Minibinder variants against an antibiotic biosynthesis monooxygenase

The target was an antibiotic biosynthesis monooxygenase from Actinomycetota.

Target sequence: MTERSAPNDPHPTSRFEPGQVVTVFRSRLATTGATPGVPDGYPEMADRMVELGTSMPGFVDFKTFTADDGERLAVITFADEQSQLAWRRQNEHALAQEAGRQRFYDEYSLQVCTCDRVSTFDR

Starting binder sequence: SLADIVFWLLNSGVPPQPIINIFEEFIQKQEEKYRRTGSEGAAAGIREYKMLYEFVRNVKRRLEQ

Structure prediction before any mutation:
């Protein structure tokens, strides 16, 4: 049985299995997207948004990182994407078109991979 | 950032409408808070949330074509 994970789950790696689909999203925000400060209500809104993602069928894990040079990395894992593959491609296209129009990102890359092998250590 | 979360949701196959609904709810809450208090945090939230809200609405329109 695959359990869902929330951001900041200290042991999400125990749910990783071969055959899962891993998306690696690397990005750098445009300068205009670097507004300082945290808006009021951000934690509550972020939680609501994260719940939408974690409630998706087949969701396994989502984690974000920021590199020392400011580059962002998001790693998203789903059990499989067979039933949603056409939907995902449509979203990727629309997202790329609008992202280019709005100039949110200086750059990004999206790599969609299938996990061939897993090795996990807990304690 | 909230932008990265929105990108994640849309790329993962979350339909735009539930995302739009959340933005509408929180924009309304921040506008009410700003009217009541003048909070700079509420003002910042209104600006950022509206920008991303319009982004998601535009993505929805593209998907409907």
């Amino acid at each position: 049985m695959t359990e869902r994970s929330a951001p900041n789950d200290p042991h999400p790696t125990s749910r990783f299995e071969p055959g899962q689909v891993v998306t690696v999203f690397r990005s750098r925000l445009a300068t205009t997207g670097a507004t300082p400060g945290v808006p009021d209500g951000y934690p509550e809104m972020a939680d609501r948004m994260v719940e939408l993602g974690t409630s998706m069928p087949g969701f396994v894990d989502f984690k974000t990182f920021t590199a020392d040079d400011g580059e962002r990395l998001a790693v998203i894992t789903f059990a499989d994407e067979q039933s949603q593959l056409a939907w995902r491609r449509q979203n990727e296209h629309a997202l790329a078109q609008e992202a280019g129009r709005q100039r949110f990102y200086d750059e990004y890359s999206l790599q969609v991979c299938t996990c061939d092998r897993v090795s996990t250590f807990d304690r | 950032s909230l932008a990265d979360i929105v990108f994640w949701l849309l790329n993962s196959g979350v339909p735009p409408q539930p995302i739009i609904n959340i933005f509408e709810e929180f924009i309304q809450k921040q506008e009410e808070k700003y009217r009541r208090t003048g909070s700079e945090g509420a003002a910042a939230g209104i600006r950022e949330y509206k920008m991303l809200y319009e982004f998601v609405r535009n993505v929805k329109r593209r998907l409907e074509q």

All structures and outcomes below were computed, and none was confirmed by experiment.

Variant 1. F7->A/L9->M, both in the binder's first helix, left the prediction essentially unchanged. F7 had lain against target F25, L95 and Y108, and alanine kept F25 and L95 but no longer reached Y108. Methionine retained the leucine's contacts with target M49 and L52 and added G53. A loss and a gain may have cancelled, and the starting design remained the incumbent.

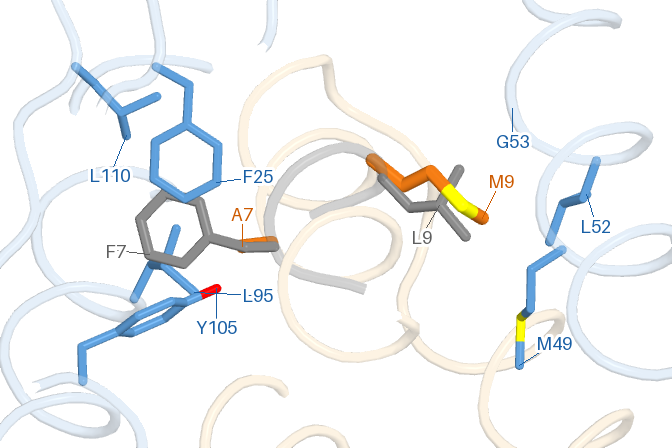
F7->A/L9->M near target F25, M49, L52, G53 and L95, with old side chains in gray, new ones in orange and target residues in blue. Dashes in these pictures mark polar contacts in a single prediction; the description keeps to bonds found in a majority of the models.

Variant 2. With F7->Q/L10->M, the modelled interface neither improved nor deteriorated. Glutamine gave up target L95 but touched F25 and Y105 and hydrogen-bonded to Y108, perhaps compensating for the missing ring. Methionine, like L10, met target L95 and made a backbone hydrogen bond to N91. Neither replacement was kept.

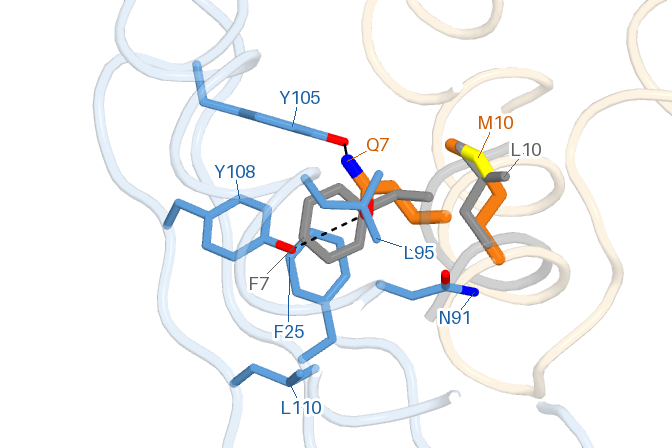
F7->Q/L10->M among target F25, N91, L95, Y105 and Y108.

Variant 3. F26->E/E54->Q came out ahead in the prediction and became the incumbent. In the binder's second helix, F26 had rested on target E44, M45 and R48, whereas glutamate held only M45. Position 54, in the third helix, had no stable contact before or after. Elsewhere, binder D4 gained target F25 and a hydrogen bond to S27, and binder I5 reached A46. A polar residue may suit the charged surroundings of position 26, but the local contacts did not explain the gain, and neither replacement was tested alone.

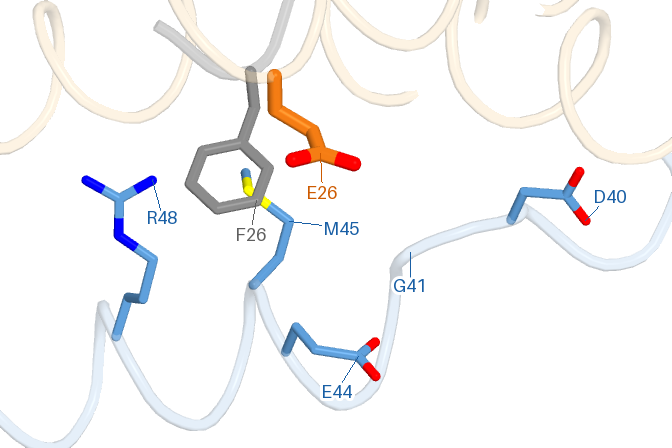
F26->E beside target E44, M45 and R48.

Variant 4. L9->I was predicted to bind more tightly and was carried forward. Leucine had touched target M49 and L52, while isoleucine touched M49 and G53. Nearby, binder L2 picked up target A46 and binder V6 picked up M49. Isoleucine branches closer to the backbone, which may have seated the first helix more snugly against this nonpolar stretch of target helix.

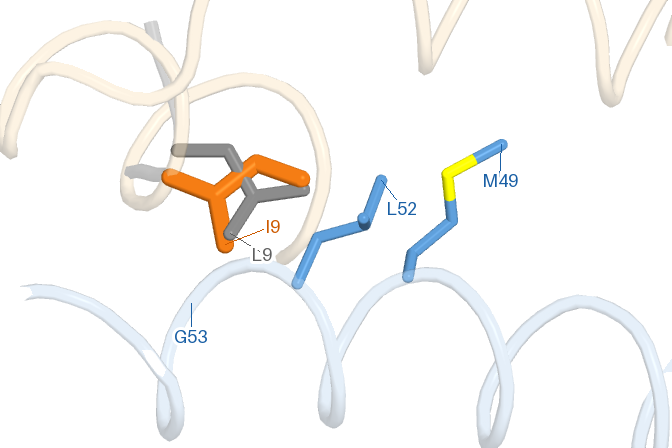
L9->I facing target M49, L52 and G53.

Variant 5. S1->G/I5->A performed on a par with the incumbent in silico and was not adopted. The binder's N-terminal serine had hydrogen-bonded to target R72, and I5 had covered target A46, M49 and V50. Both smaller residues only grazed the target. Binder W8 gained target V50, which may have made up part of the loss.

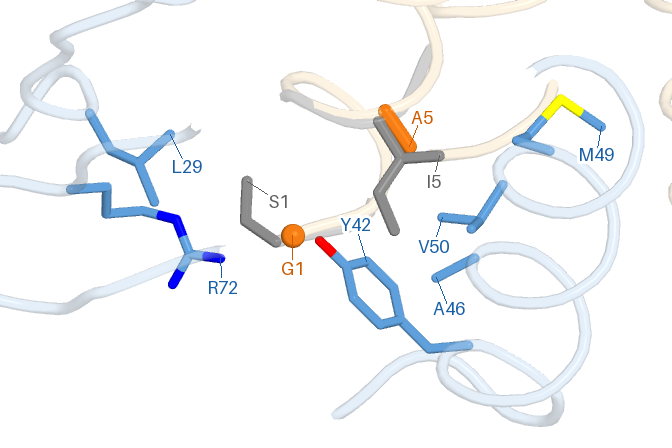
S1->G/I5->A with target Y42, A46, M49, V50 and R72.

Variant 6. G45->A, in the binder's third helix, made no appreciable difference to the prediction. Glycine had scarcely reached the target loop at P39 and D40. The added methyl group met P39, as did binder Y49, but this extra packing apparently counted for little. The incumbent kept its glycine.

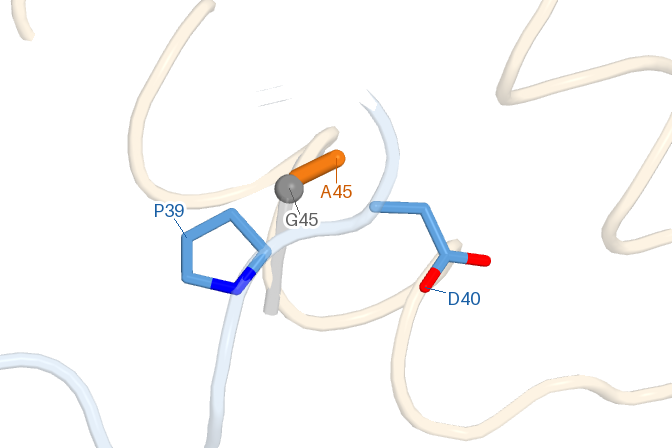
G45->A next to target P39 and D40.

Variant 7. The modelled interface held steady with R62->K, near the binder's C-terminus. Lysine reproduced the arginine's packing on target A94, Q97 and E98, its salt bridge to E98 and its proximity to the like charge of R101. The two long, positive side chains seemed interchangeable here, and arginine stayed.

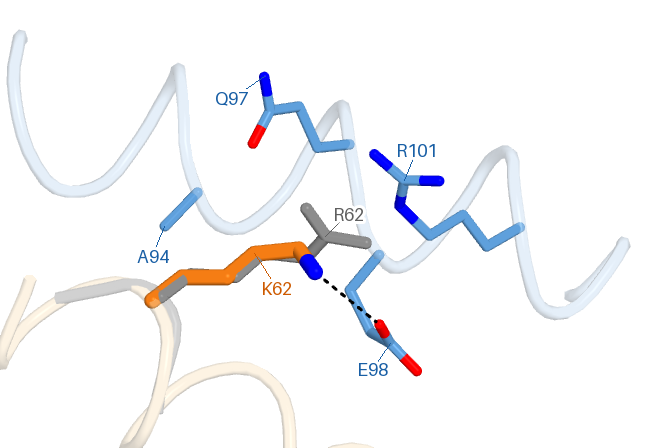
R62->K alongside target A94, Q97, E98 and R101.

Variant 8. I9->L/N11->L underperformed in silico and was discarded. Restoring leucine at binder position 9 traded target G53 back for L52, and binder L2 lost target A46 and M49. At position 11, asparagine had touched target L95, and leucine added E92 and L110. Undoing the gain of variant 4 could account for the decline, so the effect of L11 remained uncertain.

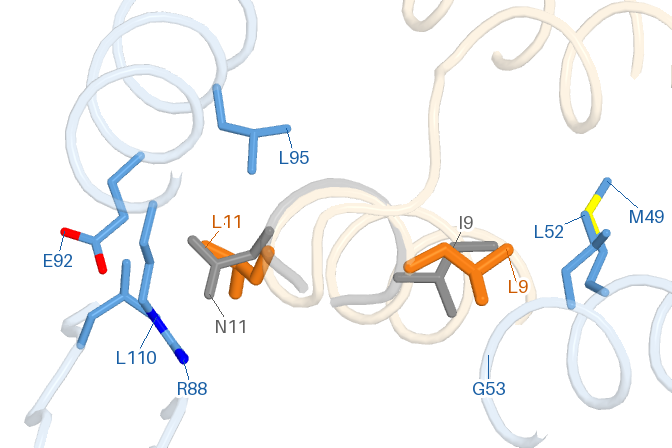
I9->L/N11->L with target M49, L52, G53, E92, L95 and L110.

Variant 9. I22->E/G41->N finished level with the incumbent in the prediction and was set aside. In the second helix, I22 had packed against target M45, R48, M49 and L52. Glutamate kept R48 and M49 and formed a salt bridge to R48, but binder E25 lost its own bridge to that arginine. At the start of the third helix, asparagine preserved the glycine's backbone hydrogen bond with target D40 and added one to the backbone of V38, while binder S39 and A42 lost their bonds to D40. The polar contacts appeared to be redistributed without net benefit.

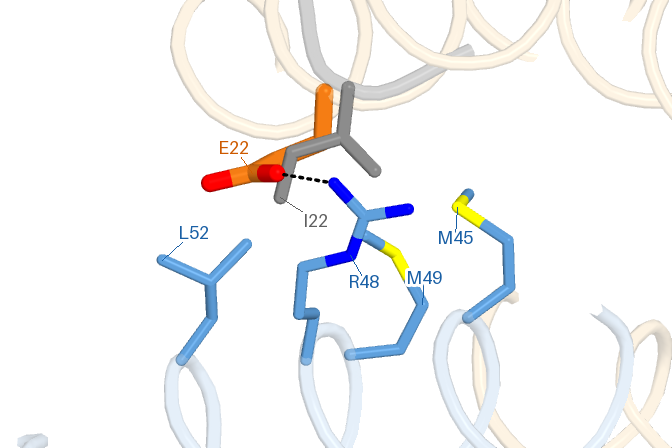
I22->E against target M45, R48, M49 and L52.

Variant 10. For F55->E/R62->T, both in the third helix, predicted binding stayed about the same. F55 had lain on target L95, E98 and A99, whereas glutamate met G100 and F104 and formed a salt bridge with R103. Threonine replaced the arginine's salt bridge to target E98 with a hydrogen bond and removed the like-charge pairing with R101. These new arrangements may have offset what was lost, and the incumbent stood.

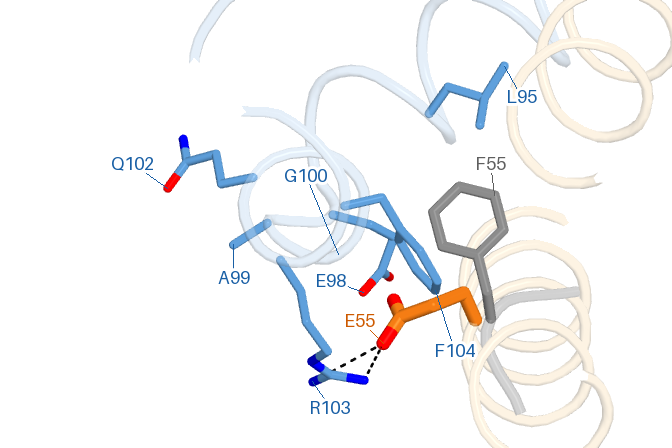
F55->E near target L95, E98, A99, G100, R103 and F104.

Variant 11. With V6->A/G13->I, the modelled interface deteriorated sharply, and the pair was rejected. Binder V6 had touched target M49, and alanine made no lasting contact. G13, in the loop after the first helix, had only brushed the target, while isoleucine pressed against M56, F78 and W87. Further back along the helix, binder D4 lost target F25 and S27. A bulky residue may have strained the turn or displaced the helix, although the loss of V6 could also have contributed.

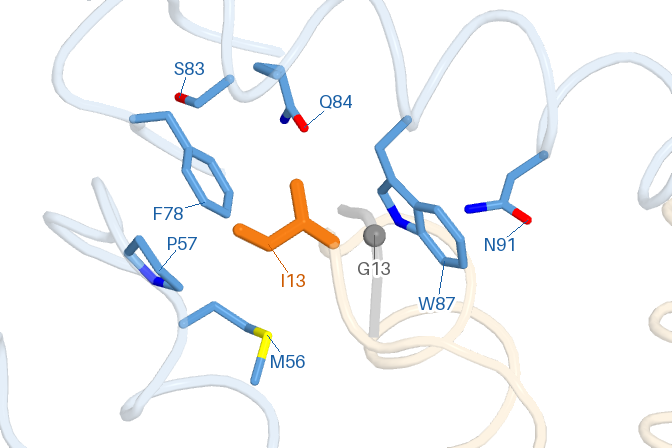
G13->I among target M56, F78, W87 and N91.

Variant 12. W8->Q/N11->L came out behind in the prediction and was dropped. The binder's tryptophan had occupied a hydrophobic site formed by target G53, F59, F62 and I76. Glutamine kept only F62 of these, touched F25 and A74, and hydrogen-bonded to the A74 backbone. L11 again added target E92 and L110 to L95. A smaller polar residue probably filled the site poorly, but N11->L was present in this setback as well as in variant 8 and could not be excluded.

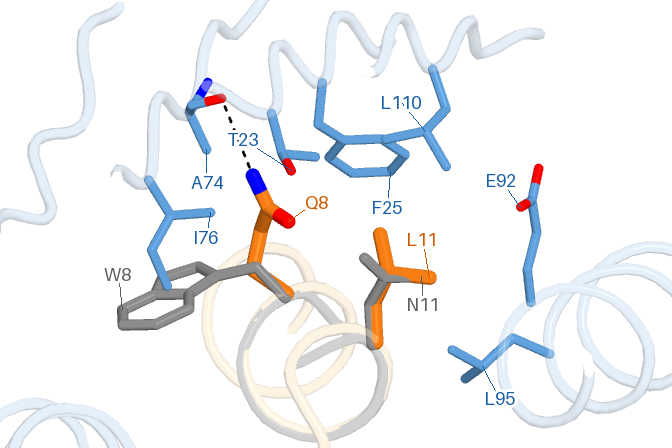
W8->Q/N11->L with target F25, A74, I76, E92, L95 and L110.

Variant 13. V14->R/I19->Y was predicted to bind much more weakly and was not retained. In the binder's first loop, V14 had covered target L52 and M56, and arginine held only M56. At position 19, in the second helix, tyrosine kept target M49, added L52 and hydrogen-bonded to the G53 backbone. However, binder W8, P18 and I22 lost target G53, L52 and M49, respectively. A charge on this nonpolar patch, crowding by the larger side chains, or both may have disturbed the packing.

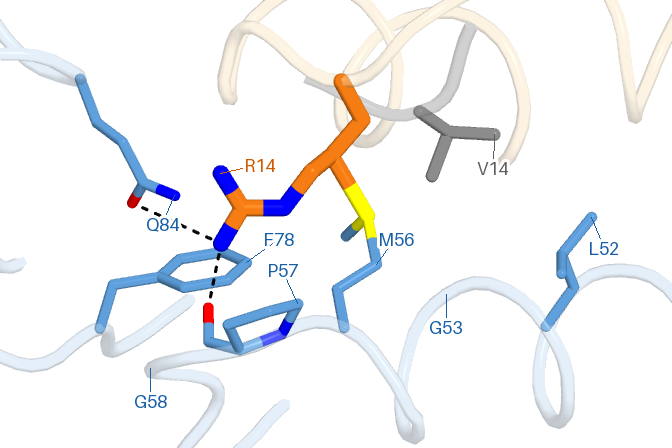
V14->R beside target L52, G53 and M56.

Variant 14. S12->V/Y49->W outperformed the incumbent in silico and took its place. At the end of the first helix, valine met target F78 as serine had, but offered the ring a nonpolar surface. In the third helix, Y49 had touched target M45 and hydrogen-bonded to the backbones of D40 and Y42. Tryptophan gave up those bonds and spread over G41, Y42 and M45. Binder S1 also exchanged target R72 for L29, and binder A3 gained Y105. Better hydrophobic packing was a plausible cause, though the contribution of each replacement was unresolved.

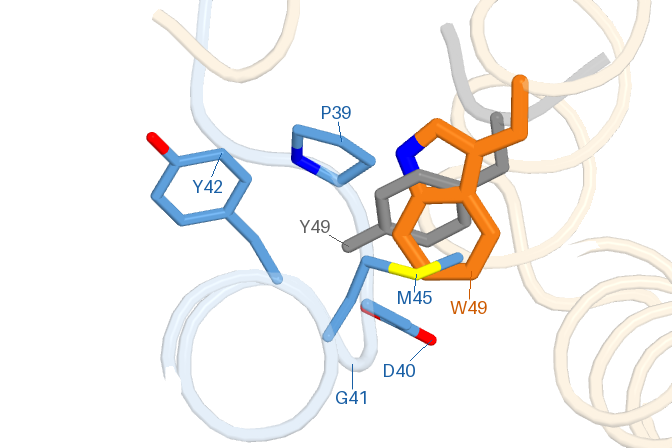
Y49->W over target D40, G41, Y42 and M45.

Variant 15. The modelled interface deteriorated with I9->G, so isoleucine stayed. In the incumbent, binder I9 lay on target M49, L52 and G53, and glycine made no persistent contact. Binder S1 and A3 also lost packing on target L29 and Y105, respectively. Removing the side chain probably left a gap, and glycine's flexibility may have loosened the helix.

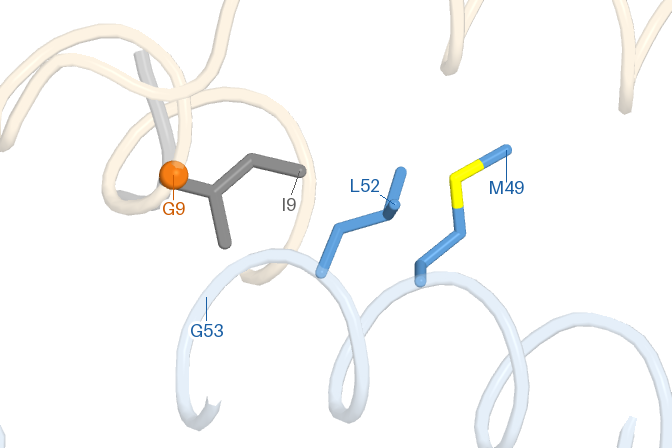
I9->G opposite target M49, L52 and G53.

Variant 16. L52->A/F55->Q, in the binder's third helix, fell far behind in the prediction and was rejected. Binder L52 had touched target F104, which alanine failed to hold. F55 had spanned target L95, E98, G100, R101 and F104, and glutamine retained only E98. Position 55 had tolerated glutamate in variant 10, but there L52 was intact and the glutamate engaged target R103 and F104. Withdrawing both side chains from F104 with no such compensation may explain the difference.

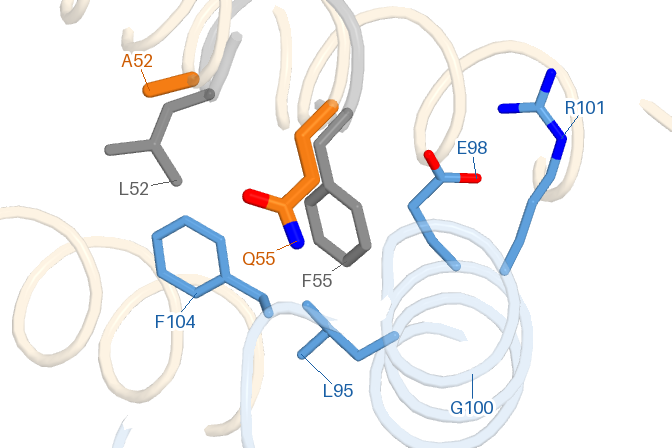
L52->A/F55->Q with target L95, E98, G100, R101 and F104.

Variant 17. V12->D/F23->Y underperformed by a wide margin in silico, leaving the incumbent in place. Aspartate still lay against target F78 and gained a salt bridge to R88. Tyrosine, in the second helix, kept the phenylalanine's contacts with target M45 and M49. Since serine and valine had both been tolerated at position 12, the cost of burying a charge beside F78 was a likely cause, though the added hydroxyl at position 23 might also have been unfavorable.

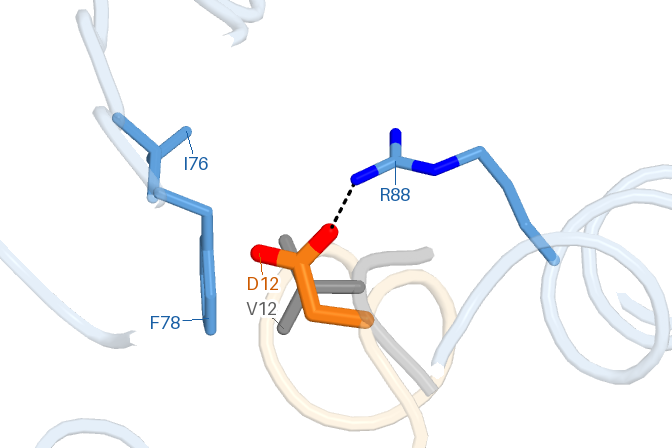
V12->D near target I76, F78 and R88.

The best design was variant 14, which carried L9->I/S12->V/F26->E/Y49->W/E54->Q. It came out far ahead of the starting binder in the prediction, and its interface was modelled with confidence.

Final binder sequence: SLADIVFWILNVGVPPQPIINIFEEEIQKQEEKYRRTGSEGAAAGIREWKMLYQFVRNVKRRLEQ

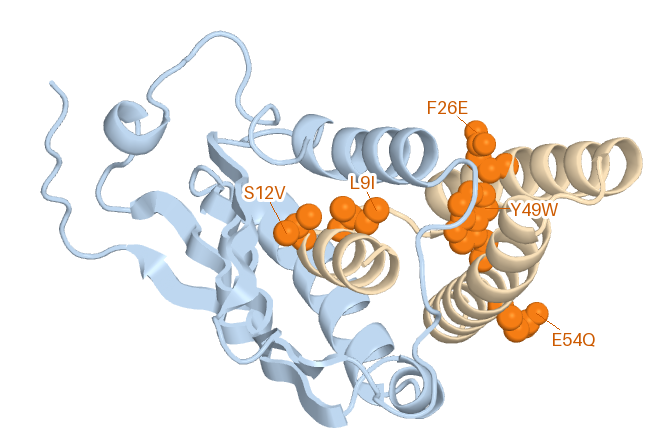
The final complex, with the target in pale blue, the binder in pale orange and the side chains that differ from the start as orange spheres.

The predictions favored a largely hydrophobic interface centered on the binder's first helix. The clearest preference, supported by single replacements, was isoleucine at position 9, against target M49, L52 and G53. Evidence from paired replacements favored a large aromatic at 8 for target F62 and I76, a small uncharged residue such as valine at 12 for F78, and compact nonpolar residues at 14 and 19 for M49, L52 and M56. It also supported tryptophan at 49 over target Y42 and M45, and leucine at 52 with phenylalanine at 55 to cover F104.

Around this core, the final model paired binder D4 with target R72, E25 and E26 with R48, K29 with E44, K33 with D40 and R62 with E98. Binder positions 1, 5, 7, 10, 22, 41, 45 and 62 tolerated the replacements tried without predicted benefit. The predictions argued against glycine at 9 and, less directly, against charge at 12 or 14, bulk at 13 or 19, and shrinking 6, 8 or the 52 and 55 pair. A new salt bridge or hydrogen bond was not enough, on its own, to signal a better modelled interface.